User: The target is RuvA, a subunit of the Holliday junction branch migration complex: MPPPWQSATSTIPRPTTSKCGNRSMVSTLISSISGTLRGVGADWVDVAVGGVTFRISVPDTSVNSIGRVGEPLRLHTSLQVREDSLILYGFLTEDERQTFDTLLNISGIGPRLALAMLARFSPQSLVQTVEEGDTKTLSAVPGIGRRTASRIVLELKGKLDLDFADGRGSAPDSELVDALTALGYGDNEAREALSRTASNGQSEEDRIRAALEYLAGE

The starting minibinder is: SMTFKELFEKNLKNPPTEEDKEEAIRIFEDSGGKEELNFKGQELPFEGDDAEETIRNFFHIVEAIKAKQ

Folding the sequences together gives this model.
């Protein structure tokens, strides 16, 4: 009865689809991956965890922020299983992962297009663009035309209060990295600290504080 | 006996048994701690010195896939 994954030392999250409670199944059993970076491509990374190497598709702008082969990496993930494919998508922040999953609920938005949007928008700037009805800015993303931009505004606006309401106020990761590098930390170690200590609902100050505590504990 | 791939595919369709877990460990150890699967176009390499940990993660992946199907 103690399941193997209850051993807490695994970096693969404990499944939340347990049959023990009255809670509905959580759709993500691999919600984050924490391991060793083994390879980097144009829009993917390989991360080794406990004898398994995961190939994770990432926004192509995130690749430069991932760090170096051999170093620790944590990504927030979304597992997508289709009739003919199995793909794990990864993001440096939980807000990005939640935004990705929300975008996939919009008709006409597949994973490649959702990644392209997150390469151009932070979750916060996307929310703002959608709330303002700014279809022109959305249409600047390759693959998004006028009709799709209008659908995104209509459908994402209707979902914003459910997906983005609580715990918001975080700055883009680049601004936080700049703050940490201004304090004298290296770019890679600042990104790792922010990534390793990121949690849902953190304020900007809490994210910096947690990253500084991580960096001091090294 | 079954291959690593056959065991993976069996356990996508059926609850795992203790015999399945033991056989997965045996197959992985007999391979020198290196196996690779391809499932729906995704390569899934398994490599490491700790067969029990690796096979624990093997079954975690199986369960994650089953939950999404």
């Amino acid at each position: 009865m103690p399941p193997p994954w209850q051993s807490a030392t695994s970096t693969i999250p404990r499944p939340t689809t347990s049959k023990c409670g009255n809670r509905s199944m959580v759709s993500t059993l691999i919600s984050s991956i924490s391991g060793t970076l083994r390879g980097v491509g144009a829009d993917w990374v390989d991360v080794a965890v406990g004898g398994v190497t995961f190939r994770i598709s990432v926004p192509d702008t995130s690749v430069n922020s991932i760090g170096r082969v051999g170093e620790p990496l944590r990504l927030h993930t979304s597992l997508q299983v289709r009739e003919d494919s199995l793909i794990l998508y990864g993001f440096l922040t939980e807000d990005e992962r939640q935004t990705f999953d929300t975008l996939l609920n919009i008709s006409g938005i597949g994973p490649r297009l959702a990644l392209a949007m997150l390469a151009r928008f932070s979750p916060q700037s996307l929310v703002q663009t959608v709330e303002e009805g700014d279809t022109k800015t959305l249409s600047a993303v390759p693959g998004i035309g006028r009709r799709t931009a209008s659908r995104i505004v209509l459908e994402l606006k209707g979902k914003l209060d459910l997906d983005f309401a609580d715990g918001r106020g975080s700055a883009p990761d680049s601004e936080l990295v700049d703050a940490l590098t201004a304090l004298g930390y290296g770019d890679n170690e600042a990104r790792e600290a922010l990534s390793r200590t990121a949690s849902n609902g953190q304020s900007e100050e809490d994210r910096i504080r947690a990253a500084l505590e991580y960096l001091a504990g090294e | 006996s079954m291959t690593f791939k056959e065991l993976f595919e069996k356990n996508l369709k059926n609850p795992p048994t203790e015999e399945d877990k033991e056989e997965a460990i045996r197959i992985f150890e007999d391979s020198g701690g290196k196996e690779e699967l391809n499932f729906k176009g995704q390569e899934l390499p398994f490599e490491g010195d700790d067969a029990e940990e690796t096979i624990r993660n093997f079954f975690h992946i199986v369960e994650a896939i089953k939950a999404k199907q």

Where do they meet?

Model: The binder's second strand pairs with the target backbone at Gly51 and Thr53. Its third helix covers a hydrophobic patch including target Leu29, Val52 and Phe54, while its hairpin reaches target Arg82 through Leu86. Every structure and binding outcome here is a computational prediction, not a measurement.

User: With that as the baseline, what about asparagine in place of Glu53, glycine in place of Ile61 and aspartate in place of Glu63?

Model: In the third helix, Glu53 touches target Gly50, Ile61 rests on target Val52 and Phe54, and Glu63 grazes target Leu29. Computed binding goes down. No reliable pose emerges, but glycine plausibly leaves a cavity and loosens the helix.

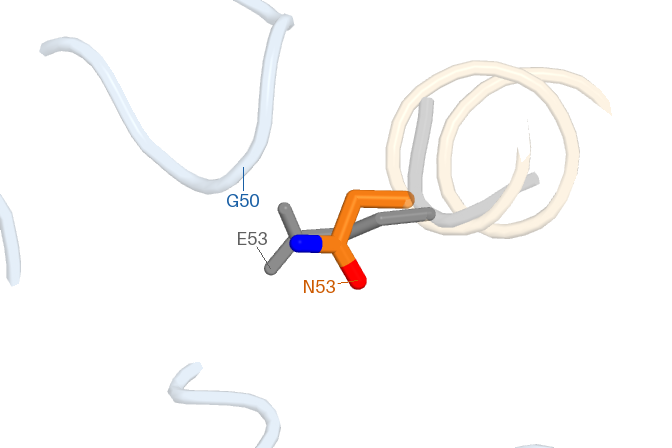
Asparagine (orange) in place of Glu53 (gray), overlaid on the baseline pose near target Gly50 (blue). In every panel, a dashed line is a polar contact in that particular model; the discussion ignores those that don't recur across predictions.

User: And valine in place of Lys40, with tryptophan in place of both Arg56 and Ile65?

Model: Lys40, in the hairpin loop, lies along target Arg82 through Ser85 and hydrogen-bonds to that arginine's backbone. In the helix, Arg56 has no lasting contact and Ile65 meets target Leu86. This variant is computed to be unfavorable. Its placement is uncertain; losing a positive charge beside target Glu83 and Asp84 may contribute.

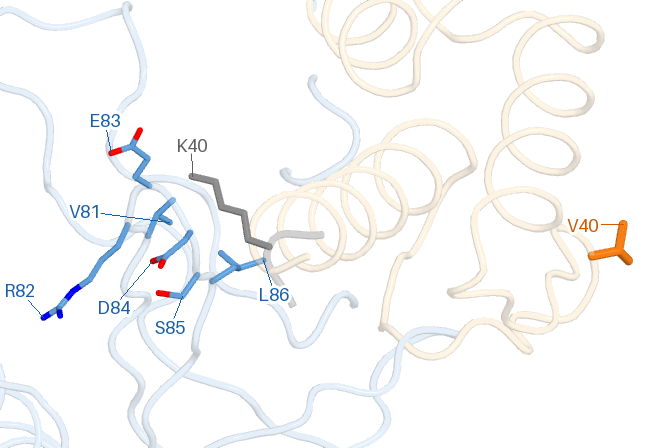
Valine in place of Lys40, overlaid near target Val81 through Leu86.

User: What about tyrosine in place of Phe46, and methionine in place of Ala64 and Ala67?

Model: Phe46, on the second strand, contacts target Val52. In the helix, Ala64 sits against target Leu29 and Ile30, and Ala67 brushes that leucine. Computed binding falls. The pose is unresolved, though the larger side chains could crowd the interface.

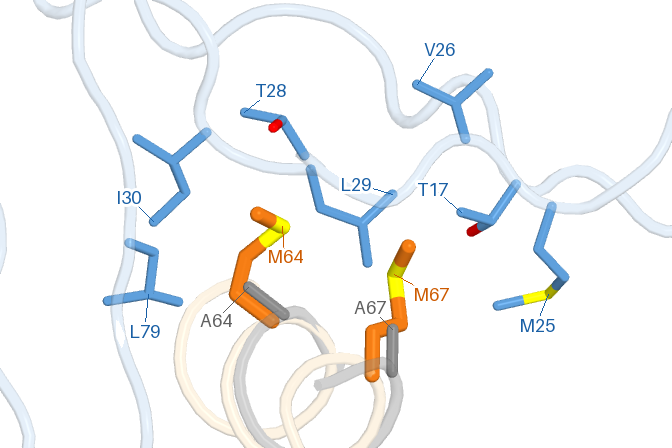
Methionines in place of Ala64 and Ala67, overlaid near target Val26, Leu29 and Ile30.

User: Serine in place of Asn57, valine in place of Ile61 and tryptophan in place of Glu63?

Model: Helical Asn57 hydrogen-bonds to the backbone of target Gly50, Ile61 covers the hydrophobic patch, and Glu63 is peripheral. The set is computed to be unfavorable. With no dependable structure, one guess is that serine and valine fall short of the old partners.

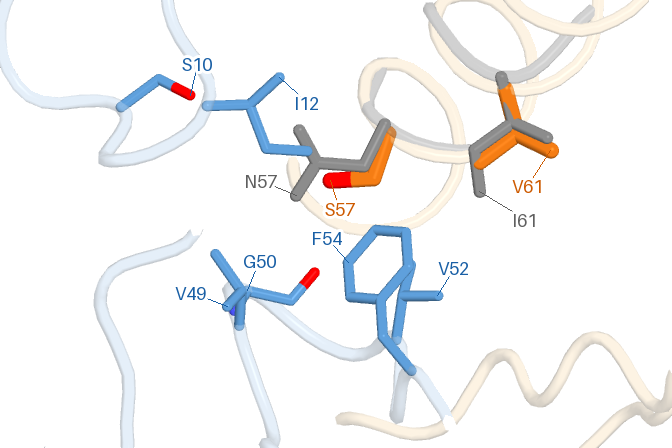
Serine in place of Asn57 and valine in place of Ile61, overlaid near target Gly50, Val52 and Phe54.

User: How about valine in place of Gln42, and tyrosine in place of Glu53 and Ala64?

Model: Gln42, on the second strand, touches target Leu86; Glu53 meets target Gly50, and Ala64 faces the target helix. Computed binding drops. The geometry is unclear, but a ring may not fit where alanine sits.

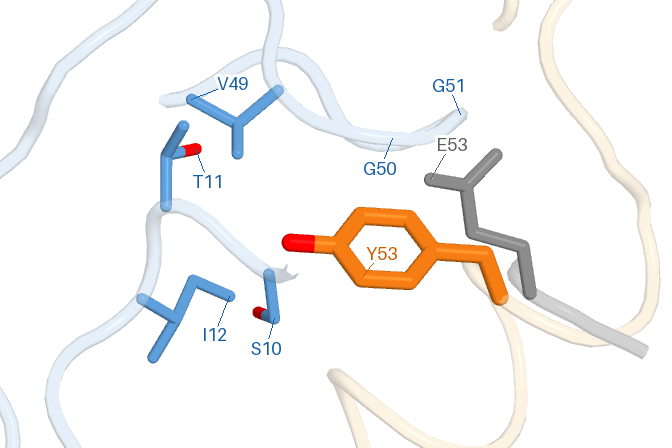
Tyrosine in place of Glu53, overlaid near target Val49, Gly50 and Gly51.

User: Lysine in place of Glu53 and Asn57, with valine in place of Ile65?

Model: The first two contact target Gly50, and Ile65 contacts target Leu86. These replacements are computed to be unfavorable. No pose is trustworthy, though lysine may be unable to reproduce asparagine's short hydrogen-bonding reach.

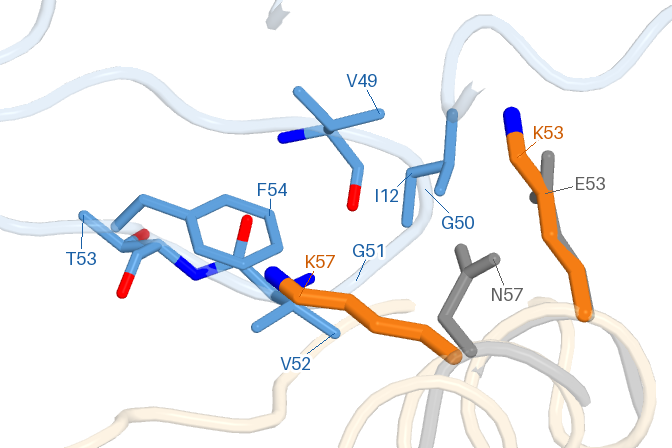
Lysines in place of Asn57 and Glu53, overlaid near target Gly50 through Val52.

User: What of tyrosine in place of Phe39, glycine in place of Lys40 and methionine in place of Ile65?

Model: Phe39, on the first strand, shares target Leu86 with Ile65, while Lys40 follows the target's acidic loop. Computed binding goes down, and the binder has no settled position. Glycine removes the lysine side chain and may make the hairpin too flexible.

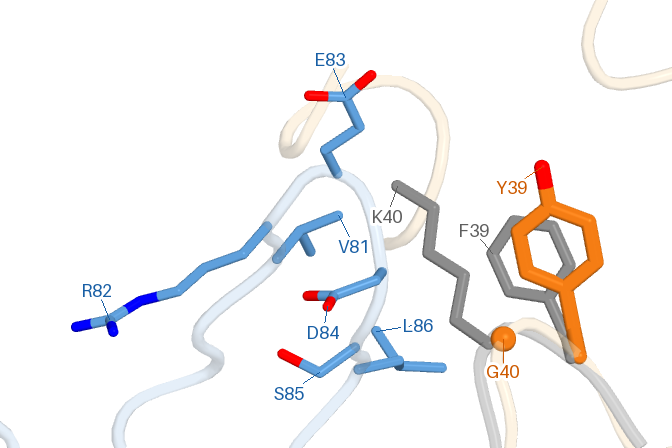
Glycine in place of Lys40 and tyrosine in place of Phe39, overlaid near target Arg82 through Leu86.

User: Glutamate in place of Lys40, aspartate in place of Asn57 and arginine in place of Lys68?

Model: Lys40 and Asn57 both hydrogen-bond to target backbone; Lys68, at the helix end, lies against target Ser27, Leu79 and Val81. The combination is computed to be unfavorable. New contacts are uncertain, but glutamate could repel the acidic loop, and aspartate lacks asparagine's side-chain hydrogen-bond donor.

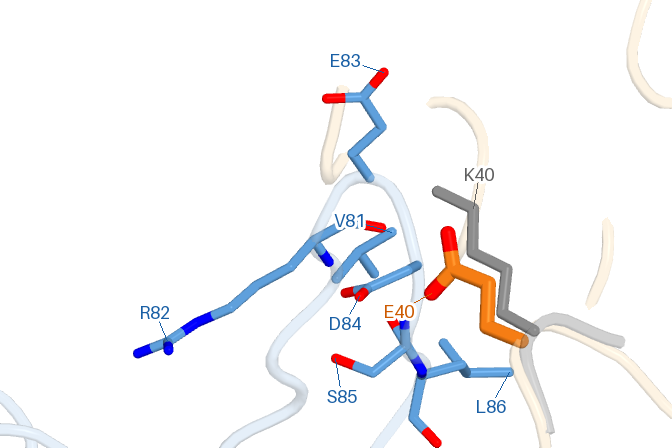
Glutamate in place of Lys40, overlaid near target Glu83 and Asp84.

User: And methionine in place of Gln42, tyrosine in place of Phe46 and serine in place of Gly48?

Model: Gln42 meets target Leu86 and Phe46 meets target Val52, while loop residue Gly48 has no regular partner. Computed binding declines, with no clear pose. Both variants carrying Tyr46 lose, so its hydroxyl may suit this nonpolar spot poorly, although neither isolates it.

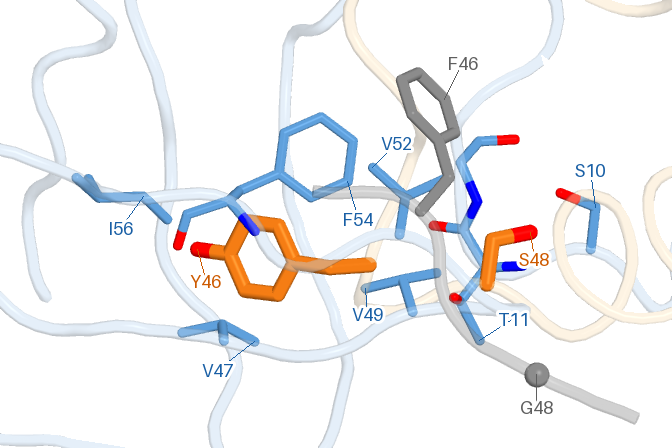
Tyrosine in place of Phe46 and serine in place of Gly48, overlaid near target Val49, Val52 and Phe54.

User: Phenylalanine in place of Leu44, leucine in place of Ile61 and arginine in place of Lys68?

Model: Leu44, on the second strand, skims target Leu86. Ile61 covers target Val52 and Phe54, and Lys68 reaches target Leu79 and Val81. The variant is computed to be unfavorable. No firm contacts explain this; since the chemistry is largely conserved, shape may matter.

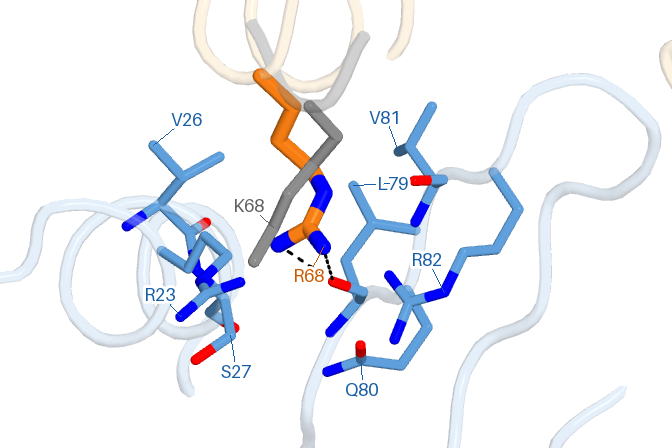
Arginine in place of Lys68, with target Ser27, Leu79 and Val81.

User: What about histidine in place of Lys40, alanine in place of Pro45 and asparagine in place of Phe46?

Model: Lys40 borders the acidic loop, Pro45 pairs its backbone with target Thr53, and Phe46 leans on target Val52. Here computed binding goes down. The arrangement is unresolved, but polar asparagine probably substitutes poorly for a hydrophobic ring.

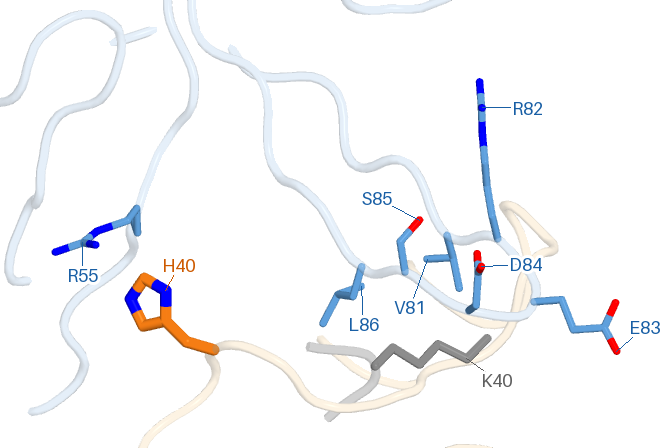
Histidine in place of Lys40, overlaid near target Arg82 through Leu86.

User: Tryptophan in place of Lys40, isoleucine in place of Ala67 and glutamate in place of Gln69?

Model: Lys40 lines the acidic loop, whereas Ala67 and terminal Gln69 only brush target Leu29 and Val81, respectively. This is computed to be unfavorable, with no reliable placement. Every variant replacing Lys40 loses, suggesting that lysine matters, though it never changes alone.

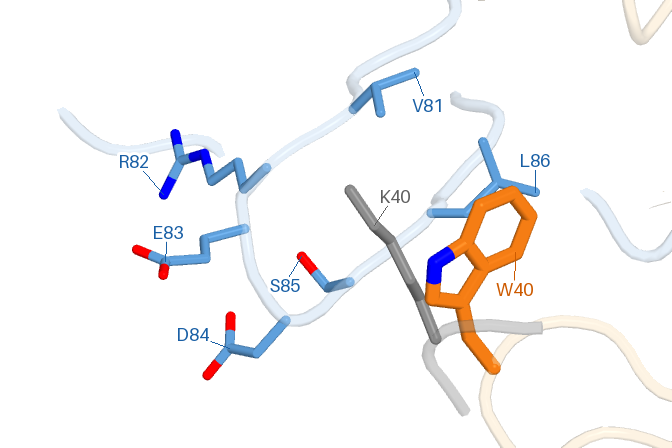
Tryptophan in place of Lys40, overlaid near target Val81 through Leu86.

User: Proline in place of Met2, with valine in place of Phe39 and Pro45?

Model: Met2, near the N terminus, has no lasting contact. Phe39 rests on target Leu86, and Pro45 pairs with target Thr53. Computed binding goes up sharply, and this variant becomes the baseline.

The pose shifts. Val39 only grazes target Leu86, Val45 keeps the backbone bond, and Pro2 still has no steady partner. Gln42 gains a hydrogen bond to the backbone of target Arg55, and Leu44 settles against target Phe54. Valine favors strands and has the backbone NH that proline lacks, so a more regular hairpin is a plausible cause. Alanine at binder position 45 also restores that NH, but it favors strands less and comes with other replacements. No single change can take the credit.

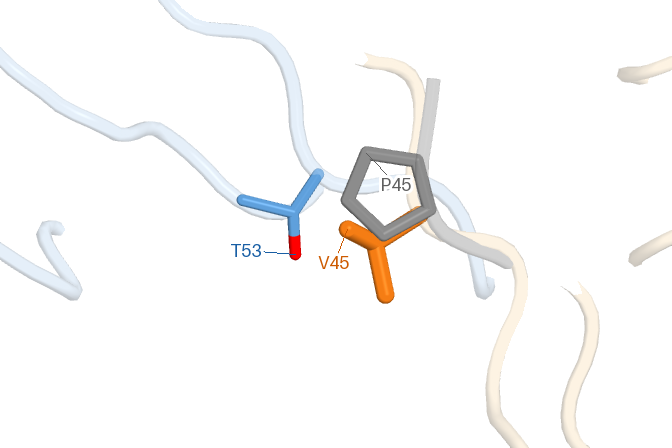
Valine in place of Pro45, with target Thr53.

User: Glutamine in place of Thr54, isoleucine in place of Asn57 and leucine in place of Ala64?

Model: In this baseline's helix, Thr54 touches target Gly51, Asn57 contacts target Met25 and bonds to target Gly50, and Ala64 nestles against target Val26 and Leu29. The variant is computed to be strongly unfavorable, so the baseline stays. No credible pose remains; isoleucine cannot make a side-chain hydrogen bond, and leucine may crowd the target helix.

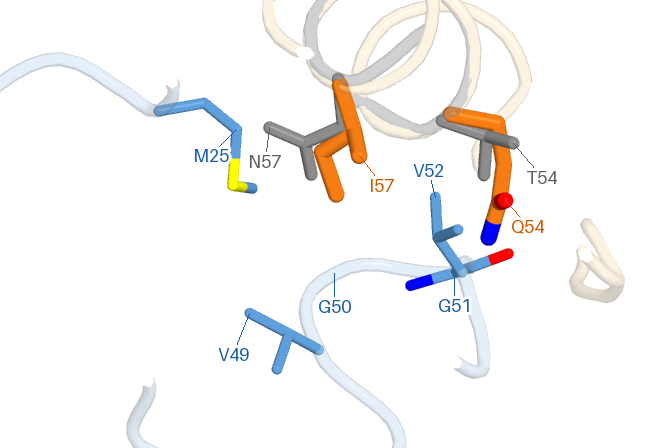
Isoleucine in place of Asn57 and glutamine in place of Thr54, overlaid near target Met25, Gly50 and Gly51.

User: Leucine in place of Gln42, with lysine in place of Glu43 and His60?

Model: Gln42 bonds to target Arg55 and touches target Leu86. Neighboring Glu43 skims target Thr53 and Arg55, and helical His60 contacts target Met25. The set is computed to be favorable and is carried forward.

Leu42 both nestles against target Leu86 and pairs with its backbone. Lys43 lies along target Arg55 and pairs with its backbone, despite their like charges. Lys60 only brushes target Met25 and Val26. Val39 closes onto target Leu86, while Lys40 loses its bond to target Arg82. Better strand pairing and hydrophobic contact probably outweigh the costs.

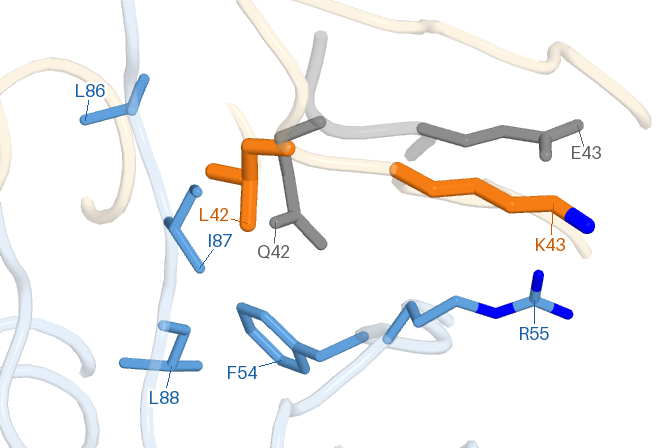
Leucine in place of Gln42 and lysine in place of Glu43, with target Phe54, Arg55 and Leu86.

User: Which design is best overall, and what does this target want?

Model: The best carries Pro2, Val39, Leu42, Lys43, Val45 and Lys60, with a confidently modelled interface and computed binding far above the start: SPTFKELFEKNLKNPPTEEDKEEAIRIFEDSGGKEELNVKGLKLVFEGDDAEETIRNFFKIVEAIKAKQ

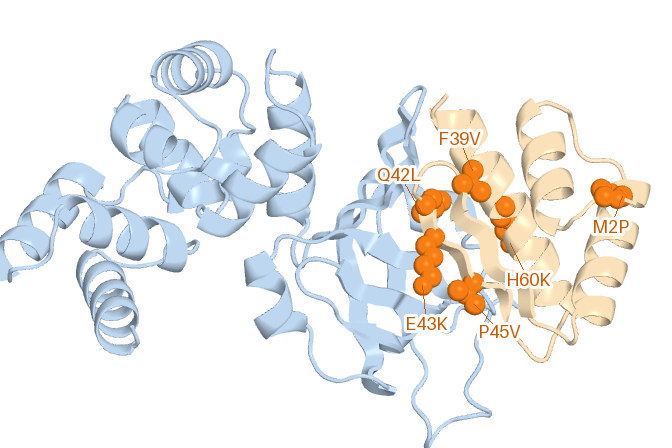
The final complex, with the target pale blue, the binder pale orange and side chains differing from the start as orange spheres.

The predictions favor a hairpin rich in backbone pairing: binder positions 40 and 42 with target Leu86, and 43, 45 and 47 with target Arg55, Thr53 and Gly51, respectively. Valines at binder positions 39 and 45 and leucine at 42 suit this arrangement.

They also favor hydrophobic cover, with binder Leu44, Phe46 and Ile61 over target Val52 and Phe54, and binder Val39, Leu42 and Ile65 around target Leu86. The binder retains Lys40 beside the acidic loop, Asn57 bonded to target Gly50, small Ala64 against the target helix, and Lys68 along target Leu79 and Val81.

On the binder, the predictions discourage bulk at 64, added polarity at 46, shrinking or reshaping Ile61, and replacing Lys40, Asn57 or Ile65. Because the replacements come in groups, each of these preferences remains an inference.